# Nanobody variants against a KaiB domain-containing protein

Target, a KaiB domain-containing protein from Gammaproteobacteria: MTNKNTTPITISKNLLRLFVLGYTPIAKRAIENLNTVCNRSEISANYAFEVINLYDYPEYAEQEKIIATPLLIIKNKPSPMRLIGDLSNKDKVLEALIIGMLNYD

Starting nanobody, numbered sequentially along the chain: EVQLVESGGRLVRTGGSLRLSCAASGFNFLFLNLGWFRQAPGKEREVVAAIRSSDNSTTHASFVKGRFTISRDNAKNTVYLQMNSLKPEDTAVYYCAATPDSRLRRPDDYLYWGQGTQVTVSS

Computed backbone of the complex, before any changes:
């Protein structure tokens, strides 16, 4: 008996981008803190996530006006939400993610 | 706490087959890209294969293409490496690795590492 897989489609979800400059201790803390907040199915089901290392993609620094890392950018209306640092204030991160979900449609 | 636990490494004869498994916990598995690396004594750790969470697309190092296959089971939070037609030069410690980074080629792209499982291929 074989299972047929469906291709996952994540393009319609809100995209979380975490910008880092290398995987320093502060960058790793930001990733872990974000994962903790997104460990709820209702959060992770509404977002796609990627980490962008600015050493590999330096053009993003100018395009997104990045002056400090880590930087989490969450699409939102009328403008993206931006959270700088290790994301240790998880309640603020969660609040931003909920706002982003409500305004993404 | 993110944990990656490899299993399945053992002694096999040249031409034999072996399947490695790696169970992941402590991170949303759907946000993780997975890779297998190996390190022989005195050599640098090198990527063997990687699999992307978004579309299950895979890459394999040129030295193992056609002999090894990476796969993942999202329901079991597990990544596999099927190793066929094993050669003595495949002898190494094999490491499972995981990352949310979109780049999957270098050890520095991977944030989380297992402790490794020894594969030994005898003549």
């Amino acid at each position: 008996m074989t299972n047929k897989n469906t291709t996952p489609i994540t393009i319609s979800k809100n995209l979380l981008r975490l910008f880092v400059l290398g995987y320093t201790p502060i960058a790793k803390r930001a990733i872990e803190n974000l994962n903790t907040v997104c460990n709820r199915s209702e959060i992770s089901a509404n977002y796609a996530f990627e980490v962008i290392n600015l050493y590999d993609y330096p053009e993003y620094a100018e395009q997104e006006k990045i002056i400090a890392t880590p930087l989490l950018i969450i699409k939102n209306k009328p403008s993206p939400m931006r959270l700088i640092g290790d994301l240790s204030n998880k309640d603020k991160v969660l609040e931003a993610l909920i706002i982003g979900m409500l305004n993404y449609d | 706490e993110v944990q990656l636990v490899e299993s399945g490494g053992r002694l096999v004869r040249t031409g034999g087959s072996l399947r490695l498994s790696c169970a992941a916990s402590g991170f949303n598995f759907l946000f993780l890209n997975l890779g297998w690396f190996r390190q022989a004594p005195g050599k640098e750790r090198e990527v063997v294969a990687a699999i992307r969470s978004s579309d299950n697309s895979t890459t394999h190092a040129s030295f193992v293409k056609g002999r090894f296959t990476i796969s993942r089971d999202n329901a079991k939070n597990t990544v596999y490496l099927q190793m066929n037609s094993l050669k003595p030069e495949d002898t190494a410690v094999y490491y499972c690795a995981a990352t949310p980074d979109s780049r999957l080629r270098r050890p520095d792209d991977y944030l989380y590492w297992g402790q490794g499982t020894q594969v030994t291929v005898s003549s």

The structures here are computed rather than measured, so read every effect on binding as a prediction.

## 1. Position 27

The starting nanobody is the first baseline. Its F27, in the CDR1 loop, rests against I31 and N35 on a target helix. What does F to N at position 27 do?

Result: A large predicted loss, with no reliable placement on the target. Small, polar asparagine probably cannot cover the helix as the phenyl ring does. The baseline stays, since substitutions carry forward only when a variant comes out ahead.

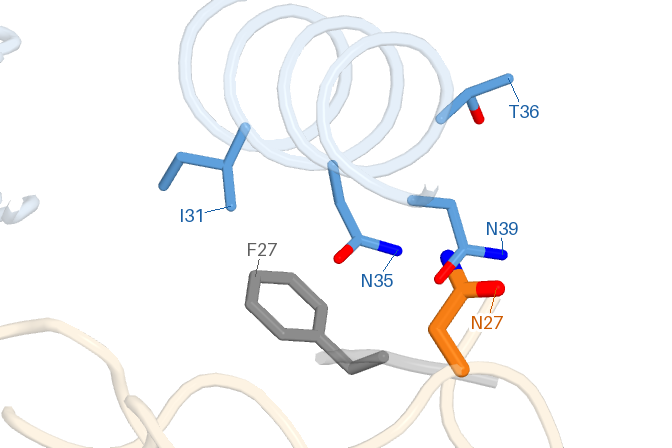
F to N at position 27, overlaid on the earlier pose, with the old side chain gray, the new one orange and target I31, N35, T36 and N39 blue. Only one of the repeated predictions is pictured each time, with dashes for its possible hydrogen bonds; a bond that most other predictions lack is treated as absent in the text.

## 2. Position 103

In the binder's CDR3 loop, R103 lies against target D56 and forms a salt bridge with it. How does R to P at position 103 fare?

Result: Predicted affinity is much lower, and the binding geometry is uncertain. Besides removing a long, charged side chain, proline restricts the backbone, which may distort the loop.

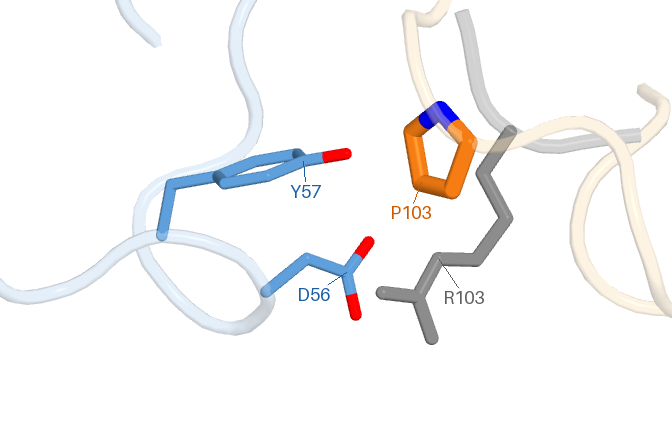
R to P at position 103, with target D56 and Y57.

## 3. Positions 55 and 101

Binder D55, in CDR2, has no consistent target contact. Binder D101, in CDR3, touches and hydrogen-bonds to target Y23, near the similarly charged target D56. What follows from D to L at position 55 with D to H at position 101?

Result: The variant comes out far behind in the prediction and has no dependable pose. Losing aspartate's hydrogen bond may contribute, but this pairing cannot separate the two substitutions.

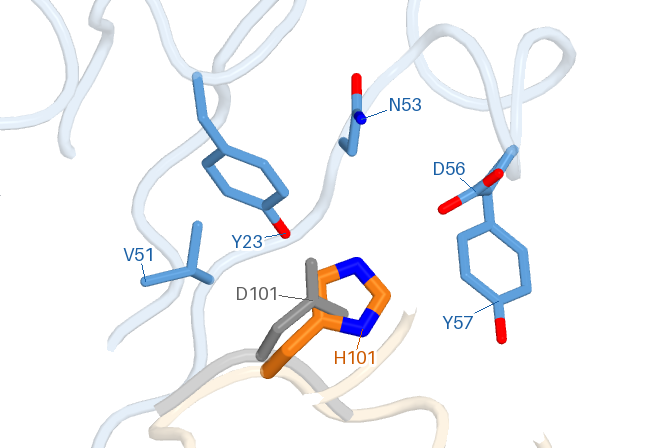
D to H at position 101, with target Y23, V51, N53, D56 and Y57.

## 4. Position 101

The baseline still has D101, hydrogen-bonded to target Y23. What is the effect of D to W at position 101?

Result: Predicted affinity decreases sharply, and no convincing complex emerges. Tryptophan's fused rings may be too bulky to settle beside target Y23 and make up for the aspartate's contacts.

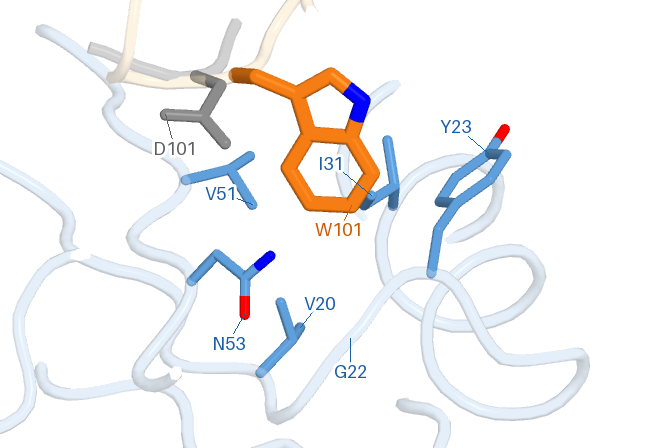
D to W at position 101, with target V20, Y23, I31, V51 and N53.

## 5. Position 106

Binder R106, in CDR3, forms a salt bridge with D56 in a target loop. How does R to L at position 106 compare with the baseline?

Result: The substitution is expected to reduce affinity. L106 makes no lasting contact with the target. An uncharged leucine cannot pair with aspartate, so the loss suggests that the salt bridge helps in this pose.

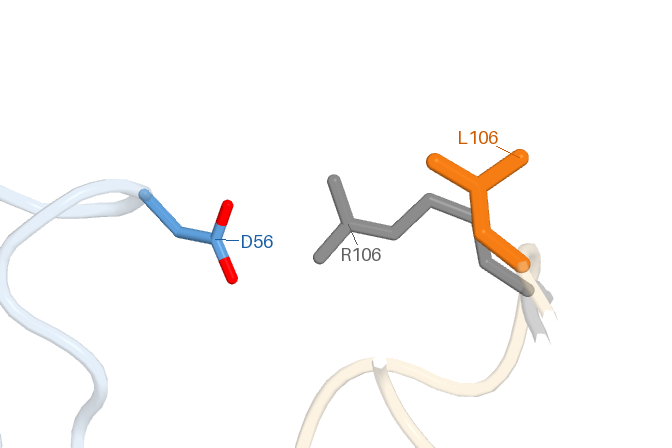
R to L at position 106, with target D56.

## 6. Position 111

Binder L111, in CDR3, leans on target Y23. What happens with L to N at position 111?

Result: Predicted affinity is far lower, and the nanobody cannot be placed with confidence. Asparagine is close to leucine in size but polar, so it probably makes a poorer partner for the tyrosine ring.

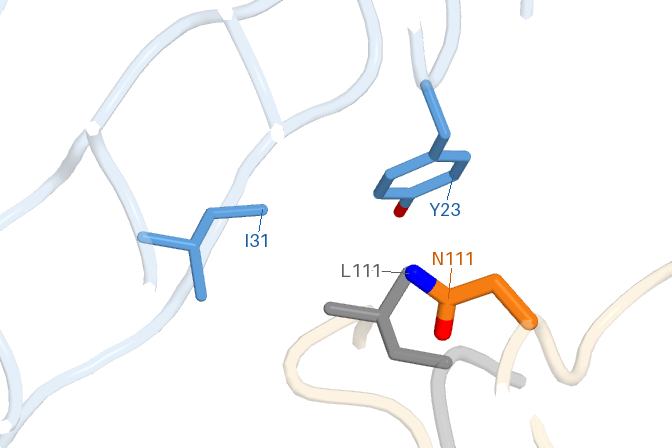
L to N at position 111, with target Y23 and I31.

## 7. Position 100

Binder P100, in CDR3, sits against F49 and V51 on a target strand. What does P to E at position 100 do?

Result: It brings a large predicted loss and leaves the pose unresolved. Glutamate puts a charge beside nonpolar side chains and frees a backbone that proline constrains. Either change could be costly.

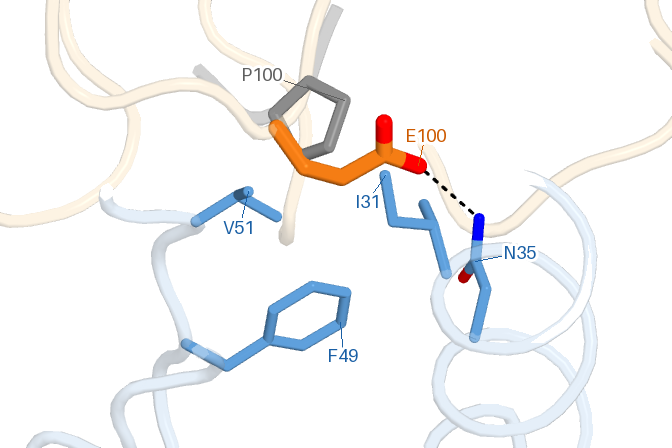
P to E at position 100, with target I31, N35, F49 and V51.

## 8. Positions 101 and 106

Binder D101 hydrogen-bonds to target Y23, while binder R106 pairs with target D56. How does D to Y at position 101 fare alongside R to N at position 106?

Result: Together they are expected to reduce affinity greatly, and no trustworthy pose is found. Asparagine cannot keep the salt bridge, and tyrosine may fit poorly, but the share of each is unknown.

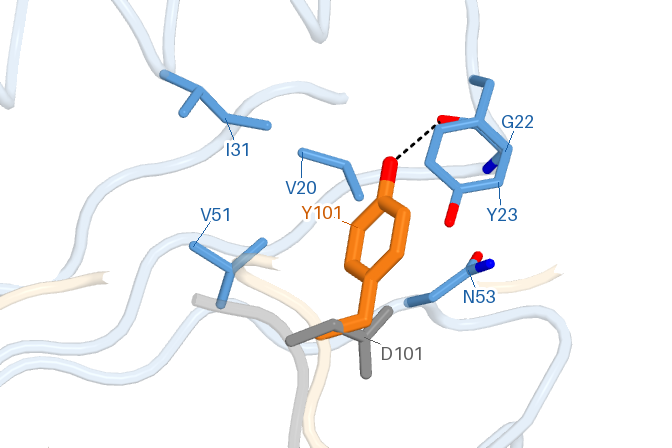
D to Y at position 101, with target V20, Y23, I31, V51 and N53.

## 9. Position 31

Binder F31, in CDR1, nestles among target C38, S44 and F49, where helical residues meet a strand. What follows from F to L at position 31?

Result: Predicted affinity decreases steeply, with the binding arrangement left in doubt. Leucine is also hydrophobic, so the site seems to need the reach or flat face of a ring as well.

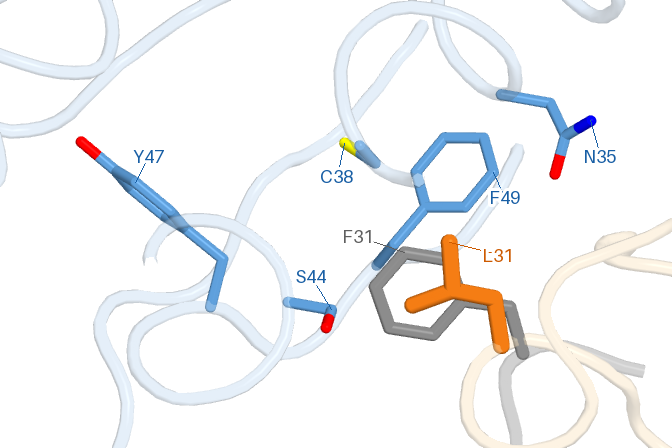
F to L at position 31, with target N35, C38, S44, Y47 and F49.

## 10. Positions 27 and 111

Binder F27 covers target I31 and N35, and binder L111 meets target Y23. What is the effect of F to N at position 27 with L to V at position 111?

Result: This variant falls far behind in the prediction, without a reliable pose. The substitution at position 27 causes a large predicted loss alone in variant 1, so little can be concluded about the shorter valine.

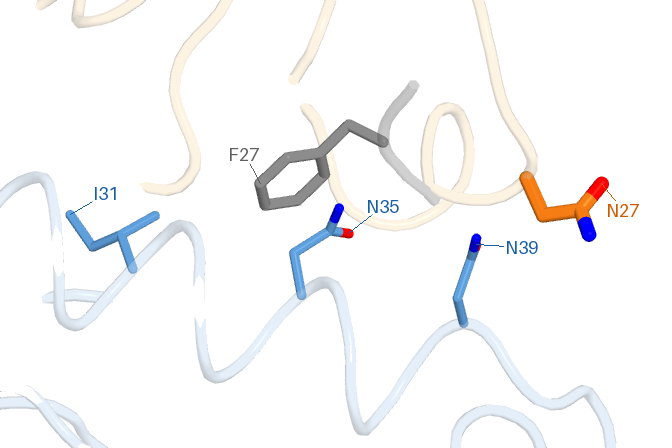
F to N at position 27, overlaid on the earlier pose, with target I31, N35 and N39.

## 11. Position 109

Binder D109, in CDR3, holds its negative charge close to that of target D56. How does D to F at position 109 fare?

Result: Predicted affinity is much lower, and the complex is poorly defined. The contacts do not explain this, since removing a like charge should ease repulsion. Perhaps aspartate supports the loop's shape, or the ring lacks room.

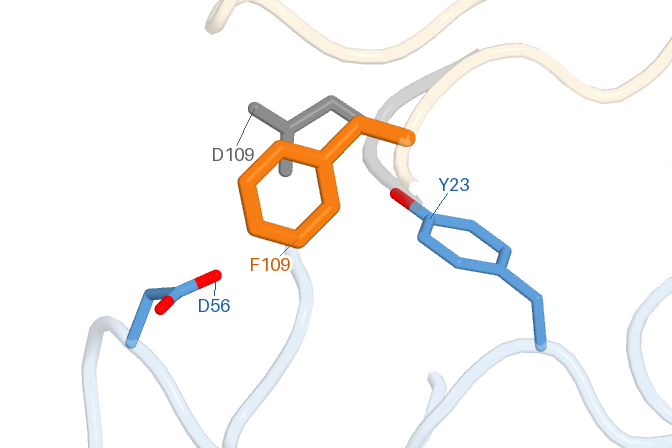
D to F at position 109, with target Y23 and D56.

## 12. Position 108

Binder D108, in CDR3, only grazes target Y23. What happens with D to M at position 108?

Result: Predicted affinity is higher, and the variant with M108 becomes the baseline. The pose shifts, yet methionine also makes only glancing contact with target Y23. Its direct contacts therefore offer no clear reason for the gain.

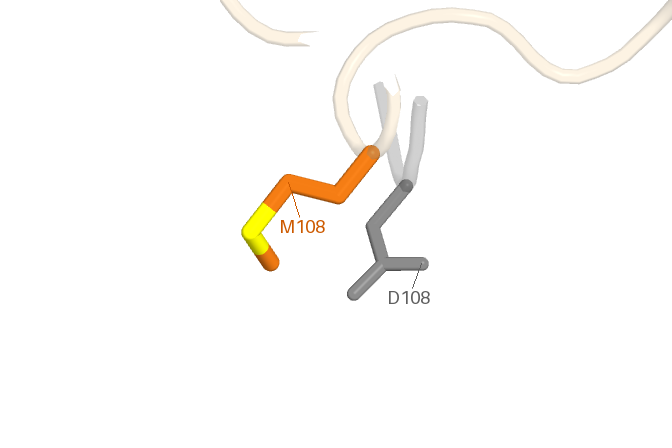
D to M at position 108, with no target residue near enough to be drawn.

## 13. Position 31

The new baseline retains F31, whose ring meets target C38, S44 and F49. What does F to V at position 31 do?

Result: A large predicted loss follows, and the nanobody has no well-defined placement. Valine is smaller still than the leucine of variant 9. Both results suggest that a smaller aliphatic side chain cannot fill the space that phenylalanine occupies.

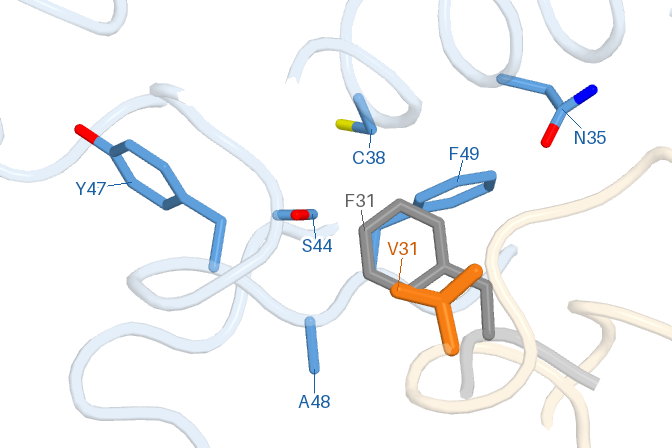
F to V at position 31, with target C38, S44, Y47, A48 and F49.

## 14. Positions 102 and 108

Binder S102, in CDR3, forms a backbone-to-backbone hydrogen bond with target V51, and binder M108 brushes target Y23. How does S to V at position 102 fare with M to E at position 108?

Result: The pair comes out ahead in the prediction, and both substitutions join the baseline. V102 keeps the backbone bond and adds contact with target E50, I52 and Y57, while E108 has no consistent partner. Binder R103 loses its salt bridge to target D56 and its contact with target Y57. Valine suits strand-like backbones and offers more nonpolar surface, which could explain the gain, though neither substitution is tested alone.

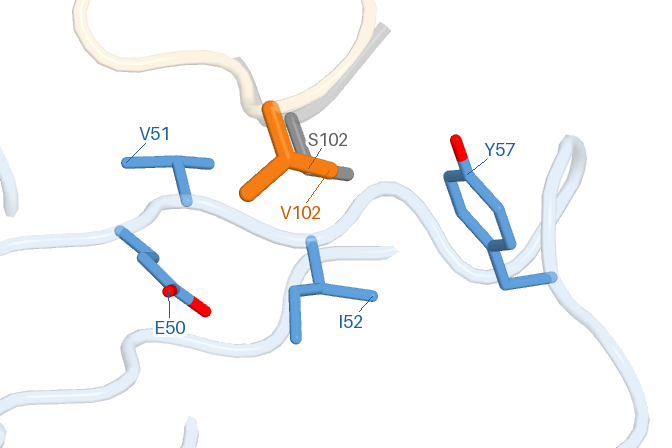
S to V at position 102, with target E50, V51, I52 and Y57.

## 15. Position 101

Now next to V102, binder D101 still touches and hydrogen-bonds to target Y23, close to target D56. What follows from D to H at position 101 on its own?

Result: Predicted affinity decreases greatly, so the baseline stands. H101 contacts target Y23 and V51 but lacks the hydrogen bond. Its small, polar ring probably buries too little nonpolar surface to repay that loss, even with the like charge gone.

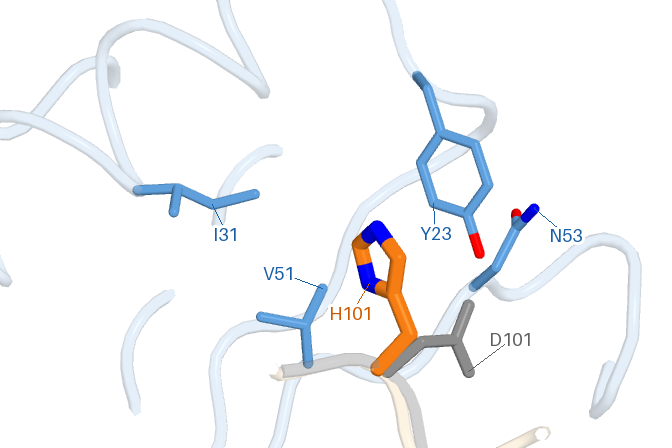
D to H at position 101, with target Y23, I31, V51 and N53.

## 16. Position 101

Binder D101 remains hydrogen-bonded to target Y23 and near the negative charge of target D56. What is the effect of D to F at position 101?

Result: The substitution is expected to enhance affinity, and F101 enters the baseline. Its ring lies among target V20, Y23, I31, V51 and N53. The pose shifts, so that binder L30 meets target S44 and binder S54 touches and hydrogen-bonds to target E50. Binder F31 loses contact with target S44, and binder R106 loses its salt bridge to target D56.

A phenyl ring appears to fit this largely hydrophobic patch well enough to outweigh the lost interactions. Histidine may be too polar and tryptophan too large, although tryptophan is tested on an earlier baseline.

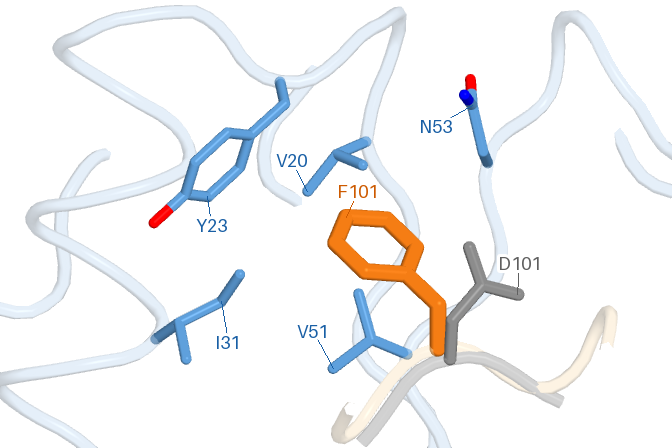
D to F at position 101, with target V20, Y23, I31, V51 and N53.

## 17. Positions 27 and 101

Binder F27 rests on target I31 and N35, and binder F101 contacts target V20, Y23, I31, V51 and N53. What happens with F to Y at position 27 and F to Y at position 101?

Result: Predicted affinity is far lower, and the baseline keeps both phenylalanines. Y27 retains only target N35, while Y101 keeps target Y23, I31 and V51 but loses V20 and N53. Binder N28 loses its hydrogen bonds to target N35 and C38, and binder F31 replaces L30 against target S44. The added hydroxyls may be hard to accommodate in snug sites, but either substitution or both could be responsible.

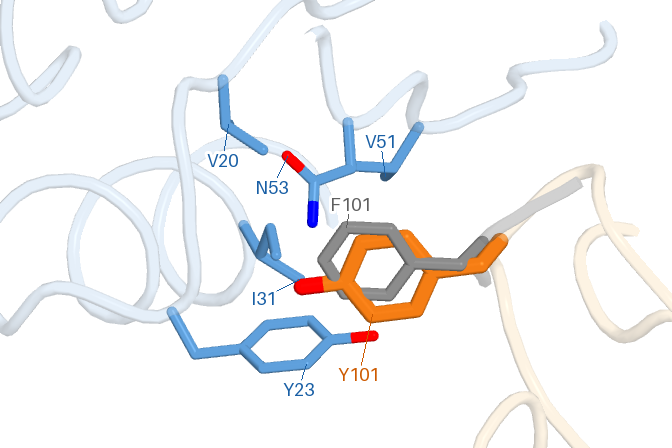
F to Y at position 101, with target V20, Y23, I31, V51 and N53.

## 18. Positions 54 and 100

Binder S54, in CDR2, touches and hydrogen-bonds to target E50. Binder P100 lies against target V51, with a hydrogen bond between their backbones. How does S to A at position 54 fare with P to E at position 100?

Result: The variant comes out behind in the prediction and is not kept. A54 still touches target E50 but has no hydroxyl to bond with it. E100 keeps the backbone bond, contacts target I31, F49 and V51, and hydrogen-bonds to target N35. Binder F27 loses target I31, and binder N28 trades its bonds to target N35 and C38 for different ones to N35.

Glutamate may make its new contacts at the expense of CDR1, which would agree with its predicted loss in variant 7. The missing serine bond could also contribute.

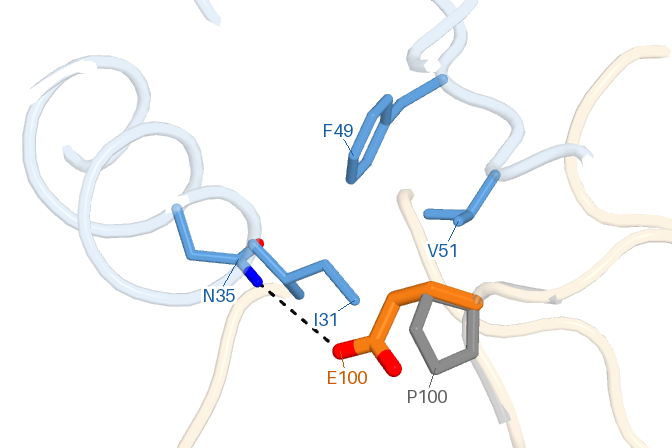
P to E at position 100, with target I31, N35, F49 and V51.

## 19. Position 54

Binder S54 sits against E50 on the target strand and hydrogen-bonds to it. What does S to N at position 54 do?

Result: Predicted affinity is essentially unchanged, and the baseline keeps serine. N54 instead touches target A48 and hydrogen-bonds to the backbone of target F49. Target S44 gains a hydrogen bond with binder N28 and contact with binder F31. The new interactions seem roughly to balance those given up.

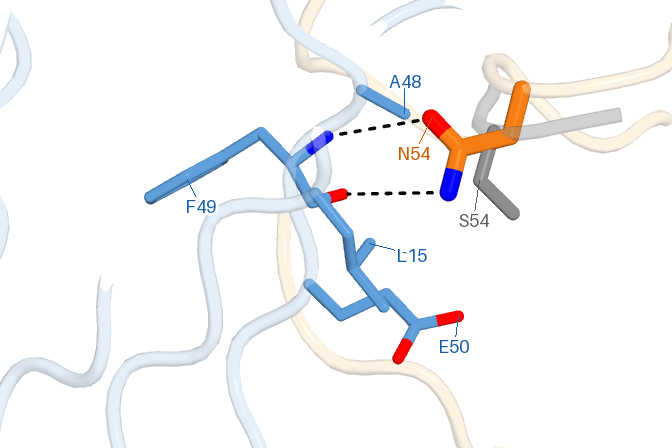
S to N at position 54, with target L15, A48, F49 and E50.

## What the target wants from a binder

The best design overall is variant 16, with predicted affinity far higher than the start and a confidently modelled interface. Relative to the start, it carries D to F at position 101, S to V at position 102 and D to E at position 108.

Its sequence: EVQLVESGGRLVRTGGSLRLSCAASGFNFLFLNLGWFRQAPGKEREVVAAIRSSDNSTTHASFVKGRFTISRDNAKNTVYLQMNSLKPEDTAVYYCAATPFVRLRRPEDYLYWGQGTQVTVSS

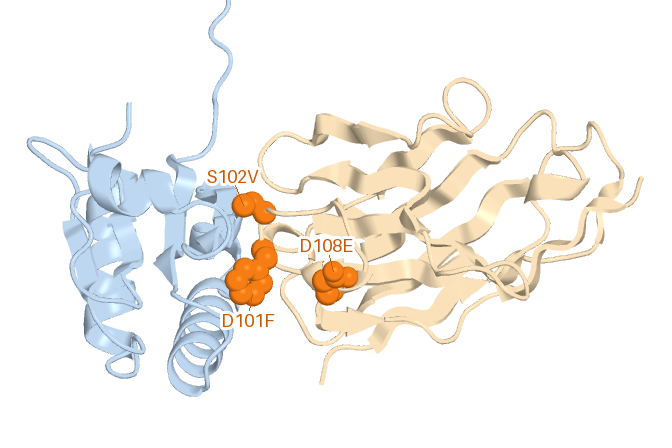
The whole final complex, with the target pale blue, the binder pale orange and side chains that differ from the start as orange spheres.

The predictions favor a CDR3 that pairs with the target's strand and covers the nonpolar surface around it. Binder P100 and V102 both form backbone hydrogen bonds with target V51, and the valine also meets target E50, I52 and Y57. Between them, position 101 does best with phenylalanine, which reaches target V20, Y23, I31, V51 and N53. Variants with histidine, tryptophan or tyrosine there all fall behind, though tyrosine is never tested alone. Glutamate is disfavored at position 100.

In CDR1, the predictions favor phenylalanine at position 27, against target I31 and N35, and at position 31, against target C38 and F49. Binder N28 adds hydrogen bonds to the same helix, and binder L30 meets target S44. Avoid asparagine at position 27 and smaller aliphatic side chains at position 31.

Around this core, the predictions favor nonpolar leucine at binder position 111 against target Y23, and a small hydrogen-bonding residue, serine or asparagine, at position 54. Arginine is preferred to proline at position 103 and to leucine at position 106, although only R103 forms a salt bridge with target D56 in the final model. Position 108 makes little contact and shows no clear chemical requirement. Binder D109 is better kept than replaced with phenylalanine, despite the like charge of target D56 nearby.